The target was a putative Se/S carrier protein-like domain-containing protein from Clostridiaceae.

Target sequence: MQYGEGKFIIVFTSNYHAYYIEELLRRHNIDSIYKKAPRAIARSCNSAIYLSKEKDLHKALELIKQGKVPFQSVFEIHRYDKKIEYQKVLL

Starting nanobody, numbered sequentially along the chain: QVQLQESGGGLVQPGGSLRLSCAASGFMLPLRAMSWVRQAPEKGLEWVSTISGRDGTTYYKDSVKGRFTVSRDNAKNTLYLQMNSLKPEDAAQYYCARDQEIYRGDDVTYKLLRGQGTQVTVSS

Predicted structure:
Amino acid sequence: MQYGEGKFIIVFTSNYHAYYIEELLRRHNIDSIYKKAPRAIARSCNSAIYLSKEKDLHKALELIKQGKVPFQSVFEIHRYDKKIEYQKVLL
Amino acid sequence: QVQLQESGGGLVQPGGSLRLSCAASGFMLPLRAMSWVRQAPEKGLEWVSTISGRDGTTYYKDSVKGRFTVSRDNAKNTLYLQMNSLKPEDAAQYYCARDQEIYRGDDVTYKLLRGQGTQVTVSS
Repeated sequence: MQYGEGKFIIVFTSNYHAYYIEELLRRHNIDSIYKKAPRAIARSCNSAIYLSKEKDLHKALELIKQGKVPFQSVFEIHRYDKKIEYQKVLL
Repeated sequence: QVQLQESGGGLVQPGGSLRLSCAASGFMLPLRAMSWVRQAPEKGLEWVSTISGRDGTTYYKDSVKGRFTVSRDNAKNTLYLQMNSLKPEDAAQYYCARDQEIYRGDDVTYKLLRGQGTQVTVSS
């Protein structure tokens, strides 16, 4: 995982599902961070998986689909000089 | 940086065909729903077609069904619109587009990401 918070966020409704996907990603040698989603995109303190590479996001979504794991949403993090924006990935 | 660039427009006679291309950079097309929209003089933007990012399902405006085909080439990260049996009413500036939903603090902004467009002219 590169320094910082990564570039993509998968938001889950269940801590168990987030933890399960983080474990699968580790088994596939994909770096990820398991922690709470930013308040801007998840007001219910949802758990999330942070990823730094778009190819890793693609693989994570493939694993979610194969495992039929429910998730809430996917966001892309954009950092500009003094602001942070989250762009929803409309699948 | 995220960009879209359309190409492939031109002048054709009624009944002719064109293939429009949309090169995407800064994001992967297969993960996102993508649309073609068009604008004729003195008219608003008109939705033409959408391809889903999830399963690749395609959707078409009724007036273009059977004549237009939207597709993508994952290796080239490029979206296509094959237009057959072109009619004068299809003449327009064509744009590929991706909806953006941007969250910042408590604010949500909805924008349409599109390129500069490519002109399709149909004349006898």

All structures and binding effects described here were computed, not measured.

## Trial 1: Y103R/R104K

In the starting binder, CDR3 Tyr103 lay against target Ile41 and Phe75 and paired backbones with Tyr86. Binder Arg104 formed a salt bridge with target Glu85, close to Lys83. With Y103R/R104K, the binder was predicted to hold the target less firmly, and the start remained the incumbent. No reliable pose emerged. A charge at position 103 may have suited the hydrophobic patch poorly, although neither swap was isolated.

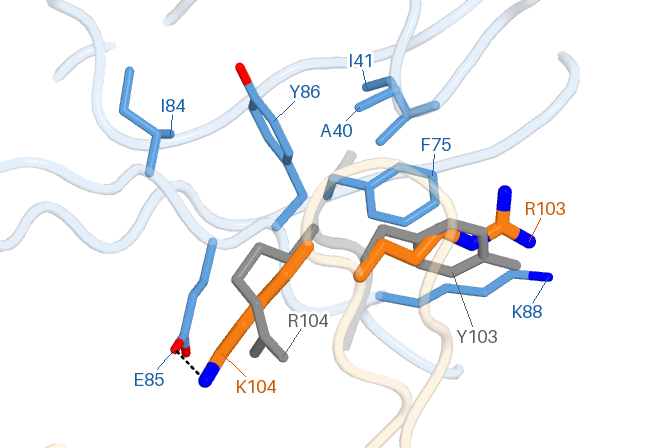
Y103R/R104K (old side chains gray, new orange), with target residues in blue, including Ile41, Phe75 and Glu85. In every panel, a dashed line is a polar contact in that particular model; the text counts only contacts that most of the models share.

## Trial 2: R54Y/Y103T

Binder Arg54, in CDR2, touched target Leu91, while binder Tyr103 covered the hydrophobic patch. Following R54Y/Y103T, the modelled complex showed essentially unchanged binding, and the incumbent stayed. Binder Tyr54 reached target Lys65, Phe71 and Leu91. Binder Thr103 kept the backbone pairing and met target Ala40 and Ile41 but not Phe75. Gains at one site may have offset losses at the other.

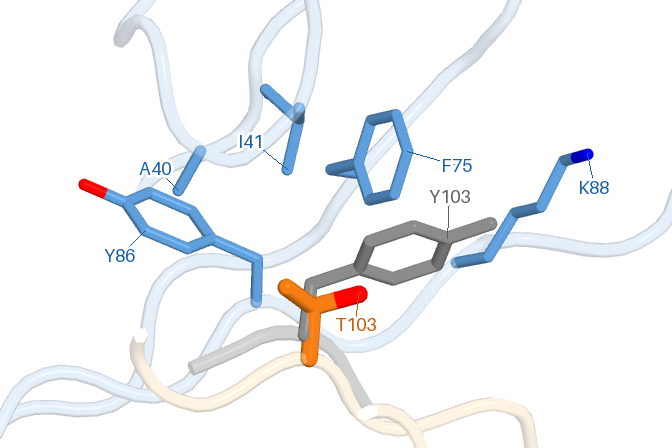
Y103T with target Ala40, Ile41, Phe75 and Tyr86.

## Trial 3: R32L/Y103W

Binder Arg32, in CDR1, formed salt bridges with target Glu54 and Glu76, and binder Tyr103 rested on target Ile41 and Phe75. Incorporating R32L/Y103W was predicted to reduce affinity, and both swaps were dropped. The binder could not be placed confidently. Lost charge pairing and an oversized ring were both plausible causes.

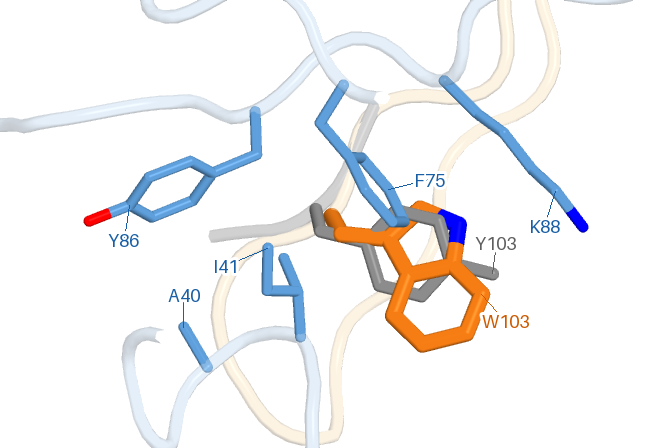
Y103W with target Ile41, Phe75 and Tyr86.

## Trial 4: F27G/D99L

Binder Phe27 (CDR1) and Asp99 (CDR3) only grazed target Glu54 and Leu90, respectively. According to the model, F27G/D99L likely enhanced binding, and this design became the incumbent. Binder Leu99 packed against target Leu90, whereas Gly27 made no lasting contact. Binder Met28 and Leu31 lost interactions with target Glu54, and the latter reached Leu61. Replacing a carboxylate with a hydrocarbon beside a leucine plausibly helped, though the glycine could also have contributed.

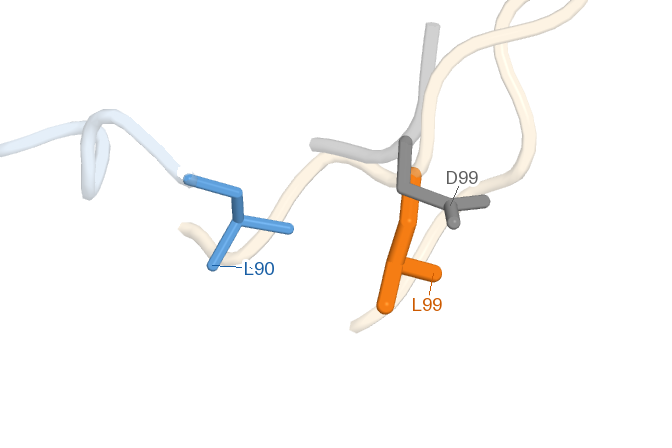
D99L with target Leu90.

## Trial 5: E101L/Y103M

Binder Glu101 and Tyr103 paired backbones with target Lys88 and Tyr86, respectively, and also packed against them. With E101L/Y103M, the binder was predicted to hold the target far less firmly, and the pair was discarded. No dependable pose was found. Removing an acid beside lysine, or a ring from the hydrophobic patch, may have unsettled CDR3.

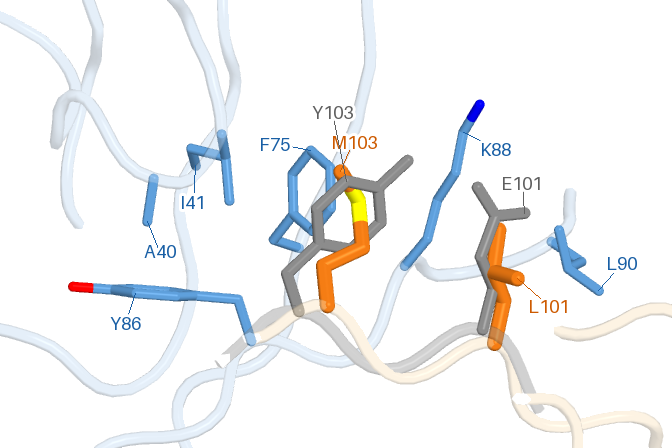
E101L/Y103M with target Ile41, Phe75, Tyr86 and Lys88.

## Trial 6: D55E/R104V

Binder Asp55, in CDR2, had no steady partner, while Arg104 sat between target Glu85 and the like-charged Lys83. Following D55E/R104V, the modelled complex showed improved binding, and both swaps were kept. Binder Glu55 formed a salt bridge with target Lys65, and binder Val104 nestled against target Lys83 and Glu85. The longer acid's reach, relief of repulsion, or both may have outweighed the lost arginine salt bridge.

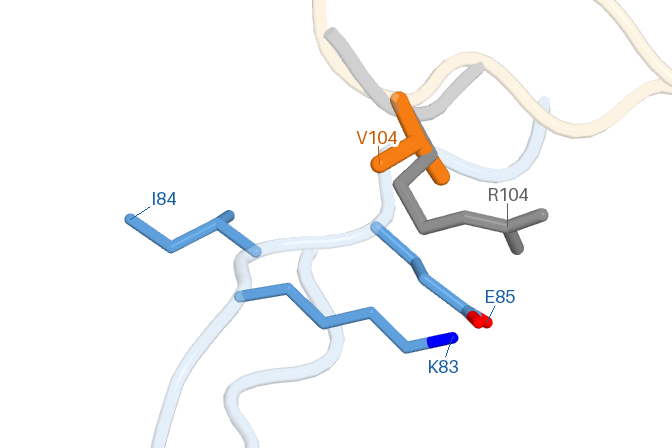
R104V with target Lys83, Ile84 and Glu85.

## Trial 7: R32E/D106S

Binder Arg32 was paired with target Glu54 and Glu76, and CDR3 Asp106 with target Arg43. Incorporating R32E/D106S was predicted to reduce affinity sharply, so the incumbent stood. No trustworthy pose resulted. Both swaps removed complementary charges, and the new glutamate was probably repelled by the target's acids.

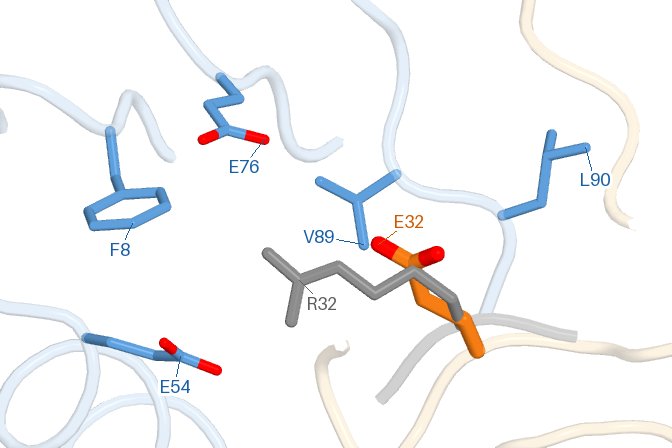
R32E with target Glu54, Glu76 and Val89.

## Trial 8: R32Y/G53A

Binder Arg32 bridged the same target glutamates, and CDR2 Gly53 brushed target Leu91. The model indicated that R32Y/G53A likely diminished binding greatly, and neither swap was kept. Binder Tyr32 hydrogen-bonded to target Glu76 and touched Val89. Binder Ala53 pressed on target Leu91, while binder Leu99 lost target Leu90. A neutral hydroxyl probably replaced the salt bridges poorly, and the added methyl may have crowded the target's C-terminal tail.

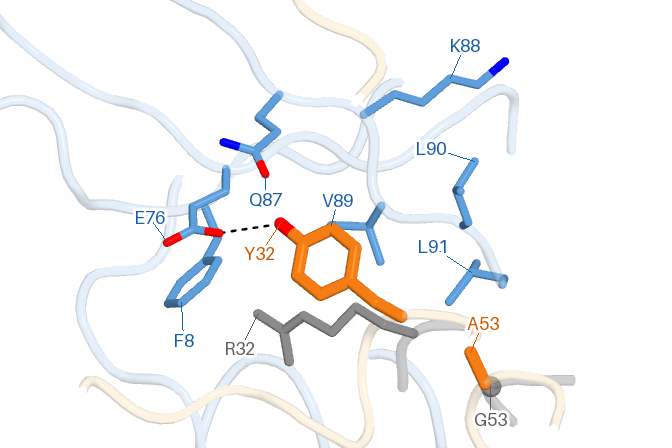
R32Y/G53A with target Glu76, Val89, Leu90 and Leu91.

## Trial 9: G53A/V104S

Binder Gly53 skimmed target Leu91, and binder Val104 lay against target Lys83 and Glu85. With G53A/V104S, the binder was predicted to hold the target much less firmly, leaving the incumbent in place. Binder Ala53 again met target Leu91, and binder Ser104 hydrogen-bonded to the backbone of target Ile84. These contacts did not explain so large a loss, although the recurrence of G53A cast suspicion on it.

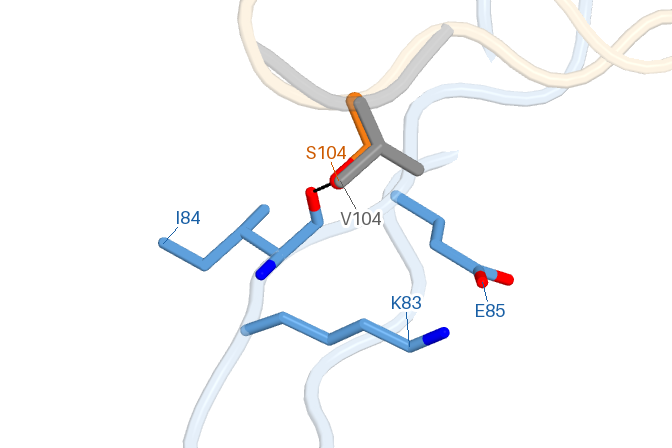
V104S with target Lys83, Ile84 and Glu85.

## Trial 10: R32Y/G53A/R54L/V104S

The swaps from trials 8 and 9 were combined with replacement of binder Arg54, which touched target Leu91 and hydrogen-bonded to the Leu61 backbone. Following R32Y/G53A/R54L/V104S, the modelled complex showed impaired binding, and the set was rejected. Binder Leu54 contacted target Leu61 and Leu91, while the other new residues behaved much as before. The loss was milder than in those trials, suggesting that leucine suited these nonpolar neighbours.

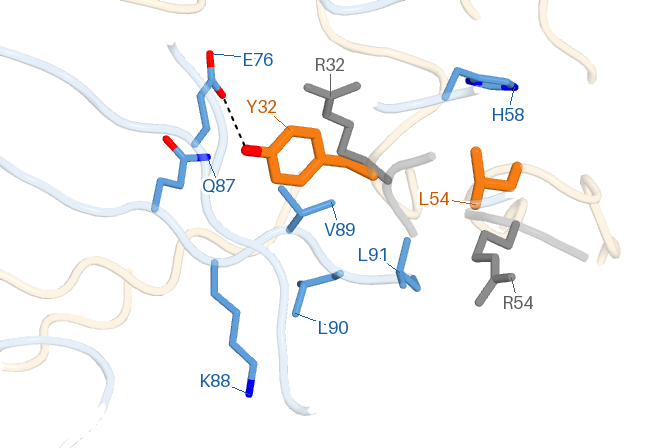
R32Y/R54L with target Glu76, Gln87, Val89 and Leu91.

## Trial 11: P30V/R54L

Binder Pro30, in CDR1, scarcely reached target Glu54 and His58, and binder Arg54 still engaged target Leu61 and Leu91. Incorporating P30V/R54L was predicted to boost affinity greatly, giving a new incumbent. Binder Val30 settled on target His58, and binder Leu54 on target Leu91. Binder Met28 also reached target His58 and regained its backbone hydrogen bond to Glu54. A better-seated CDR1 and a nonpolar partner for the tail may both have contributed.

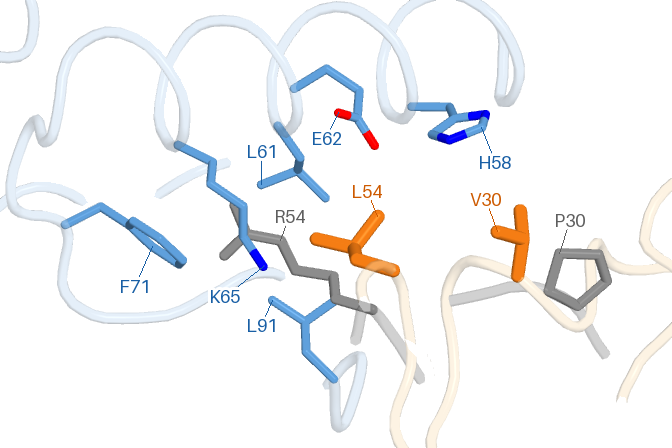
P30V/R54L with target His58, Leu61 and Leu91.

## Trial 12: G27H/L31N/G53V/V104Y

Binder Leu31 lay along target helix residues Glu54, Leu57 and His58. Binder Gly27 and Gly53 made glancing contacts, and Val104 touched target Lys83 and Glu85. By the model's account, G27H/L31N/G53V/V104Y likely diminished binding severely, and the incumbent was retained. Binder Asn31 hydrogen-bonded to target Glu54, while binder His27 and Tyr104 kept their predecessors' contacts. Binder Val53 took over target Leu91 from binder Leu54. Crowding at the tail or a more polar contact with the helix could have been responsible.

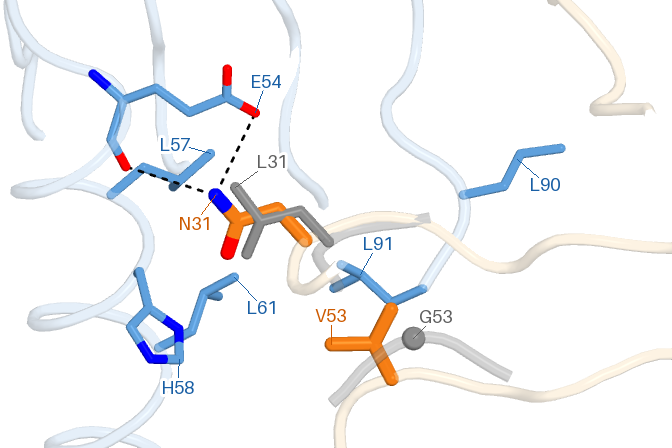
L31N/G53V with target Glu54, Leu57, His58 and Leu91.

## Trial 13: E55D/I102G

Binder Glu55 paired with target Lys65, and CDR3 Ile102 rested on target Glu85 and Gln87. With E55D/I102G, the binder was predicted to hold the target less firmly, and the swaps were dropped. Both shorter residues hardly reached their former partners, and binder Met28 and Val30 lost target His58. Reduced reach and a more flexible CDR3 were possible explanations.

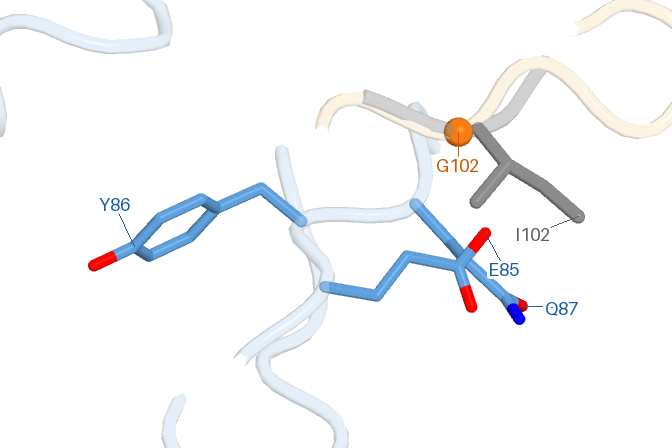
I102G with target Glu85, Tyr86 and Gln87.

## Trial 14: G27F/Q100L/V104S/D107T

Binder Gly27 and Gln100 grazed target Glu54 and Gln87, respectively. Binder Val104 touched target Lys83 and Glu85, and CDR3 Asp107 had no steady partner. Following G27F/Q100L/V104S/D107T, the modelled complex showed improved binding, and all were carried forward. None of the new side chains made substantial contact. Elsewhere, binder Arg98 gained a salt bridge with target Glu76, while binder Glu55 lost its own with target Lys65. Direct contacts did not explain the gain, which may have reflected loop rearrangement.

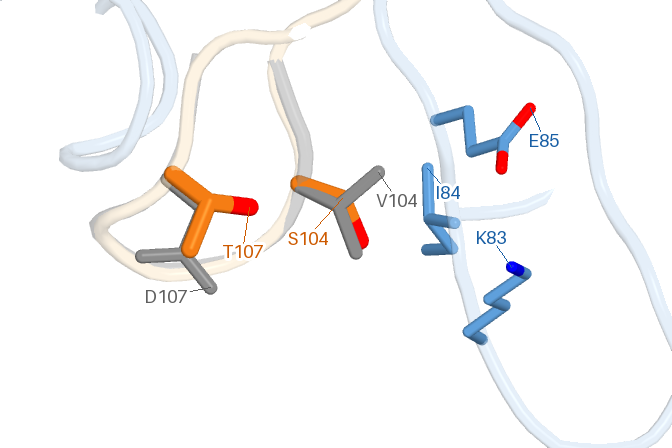
V104S/D107T with target Lys83, Ile84 and Glu85.

## Trial 15: M28K/V30S/L31T/S104L

Binder Met28, Val30 and Leu31 clustered around target His58, while binder Ser104 lightly touched target Lys83 through Glu85. Incorporating M28K/V30S/L31T/S104L was predicted to reduce affinity markedly, and the incumbent stayed. Target His58 lost contact with binder residue 28 but hydrogen-bonded to binder Ser30. Binder Thr31 exchanged target Glu54 and Leu57 for Leu61, and binder Leu104 packed against target Lys83 and Glu85. The polar CDR1 residues probably covered the helix less effectively.

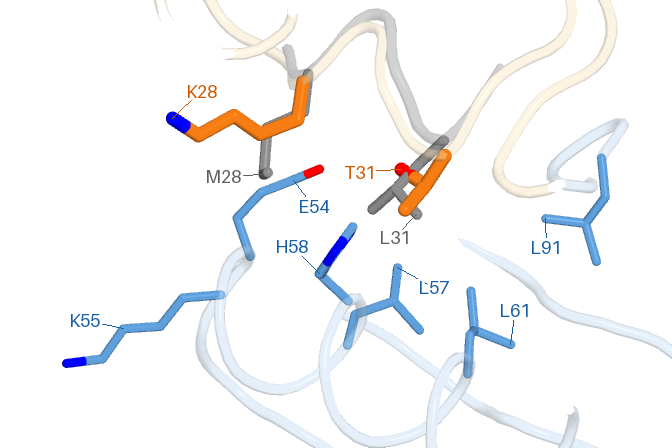
M28K/L31T with target Glu54, Leu57, His58 and Leu61.

## Trial 16: F27R/I102F

Binder Phe27 brushed target Glu54, and binder Ile102 lay on target Glu85. According to the model, F27R/I102F likely diminished binding, and neither swap was kept. Binder Arg27 formed a salt bridge with target Glu76 as binder Arg98 lost its own, and binder Phe102 touched target Glu85 and Gln87. The new arginine may merely have displaced an existing partner, though the bulkier ring could also have been costly.

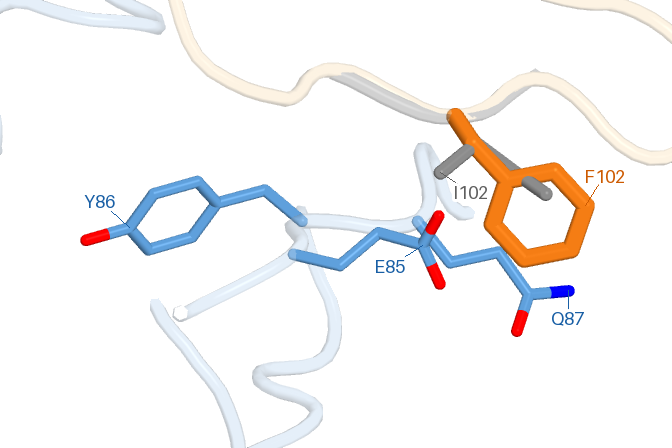
I102F with target Glu85, Tyr86 and Gln87.

## Final design

The best design came from trial 14. It differed from the start by P30V/R54L/D55E/D99L/Q100L/R104S/D107T and was predicted to bind far better, with a confidently modelled interface.

Final sequence: QVQLQESGGGLVQPGGSLRLSCAASGFMLVLRAMSWVRQAPEKGLEWVSTISGLEGTTYYKDSVKGRFTVSRDNAKNTLYLQMNSLKPEDAAQYYCARLLEIYSGDTVTYKLLRGQGTQVTVSS

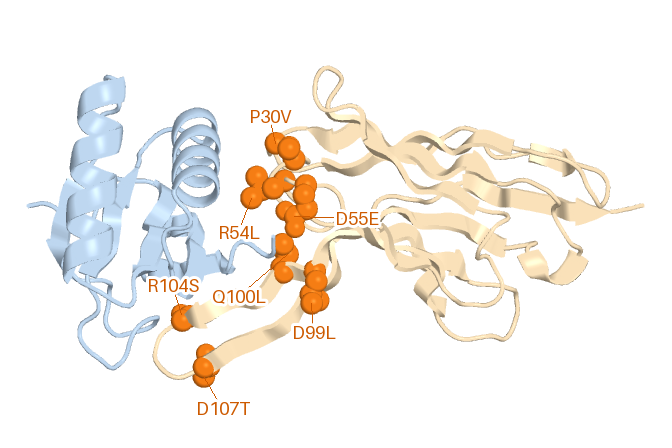
The final complex, with the target pale blue, the binder pale orange and side chains differing from the start as orange spheres.

## What the predictions favored

The predictions favored nonpolar binder residues at 28, 30 and 31 against the target helix around His58, and leucines at binder 54 and 99 against target Leu91 and Leu90. Binder Arg32 complemented target Glu54 and Glu76, with binder Arg98 sharing the latter. Binder Ala33, Glu101 and Tyr103 paired backbones with target Leu90, Lys88 and Tyr86. The binder's Tyr103 ring covered target Ile41 and Phe75, and its Ile102 lay on target Glu85. Binder position 104 accepted small neutral residues.

Because swaps always came in groups, the cautions remained inferences. The predictions argued against replacing binder Arg32, adding a side chain at Gly53, making the helix-facing CDR1 residues polar, or placing glycine or phenylalanine at 102. At binder 103, threonine was tolerated alongside R54Y, whereas designs with arginine, tryptophan or methionine lost a reliable pose.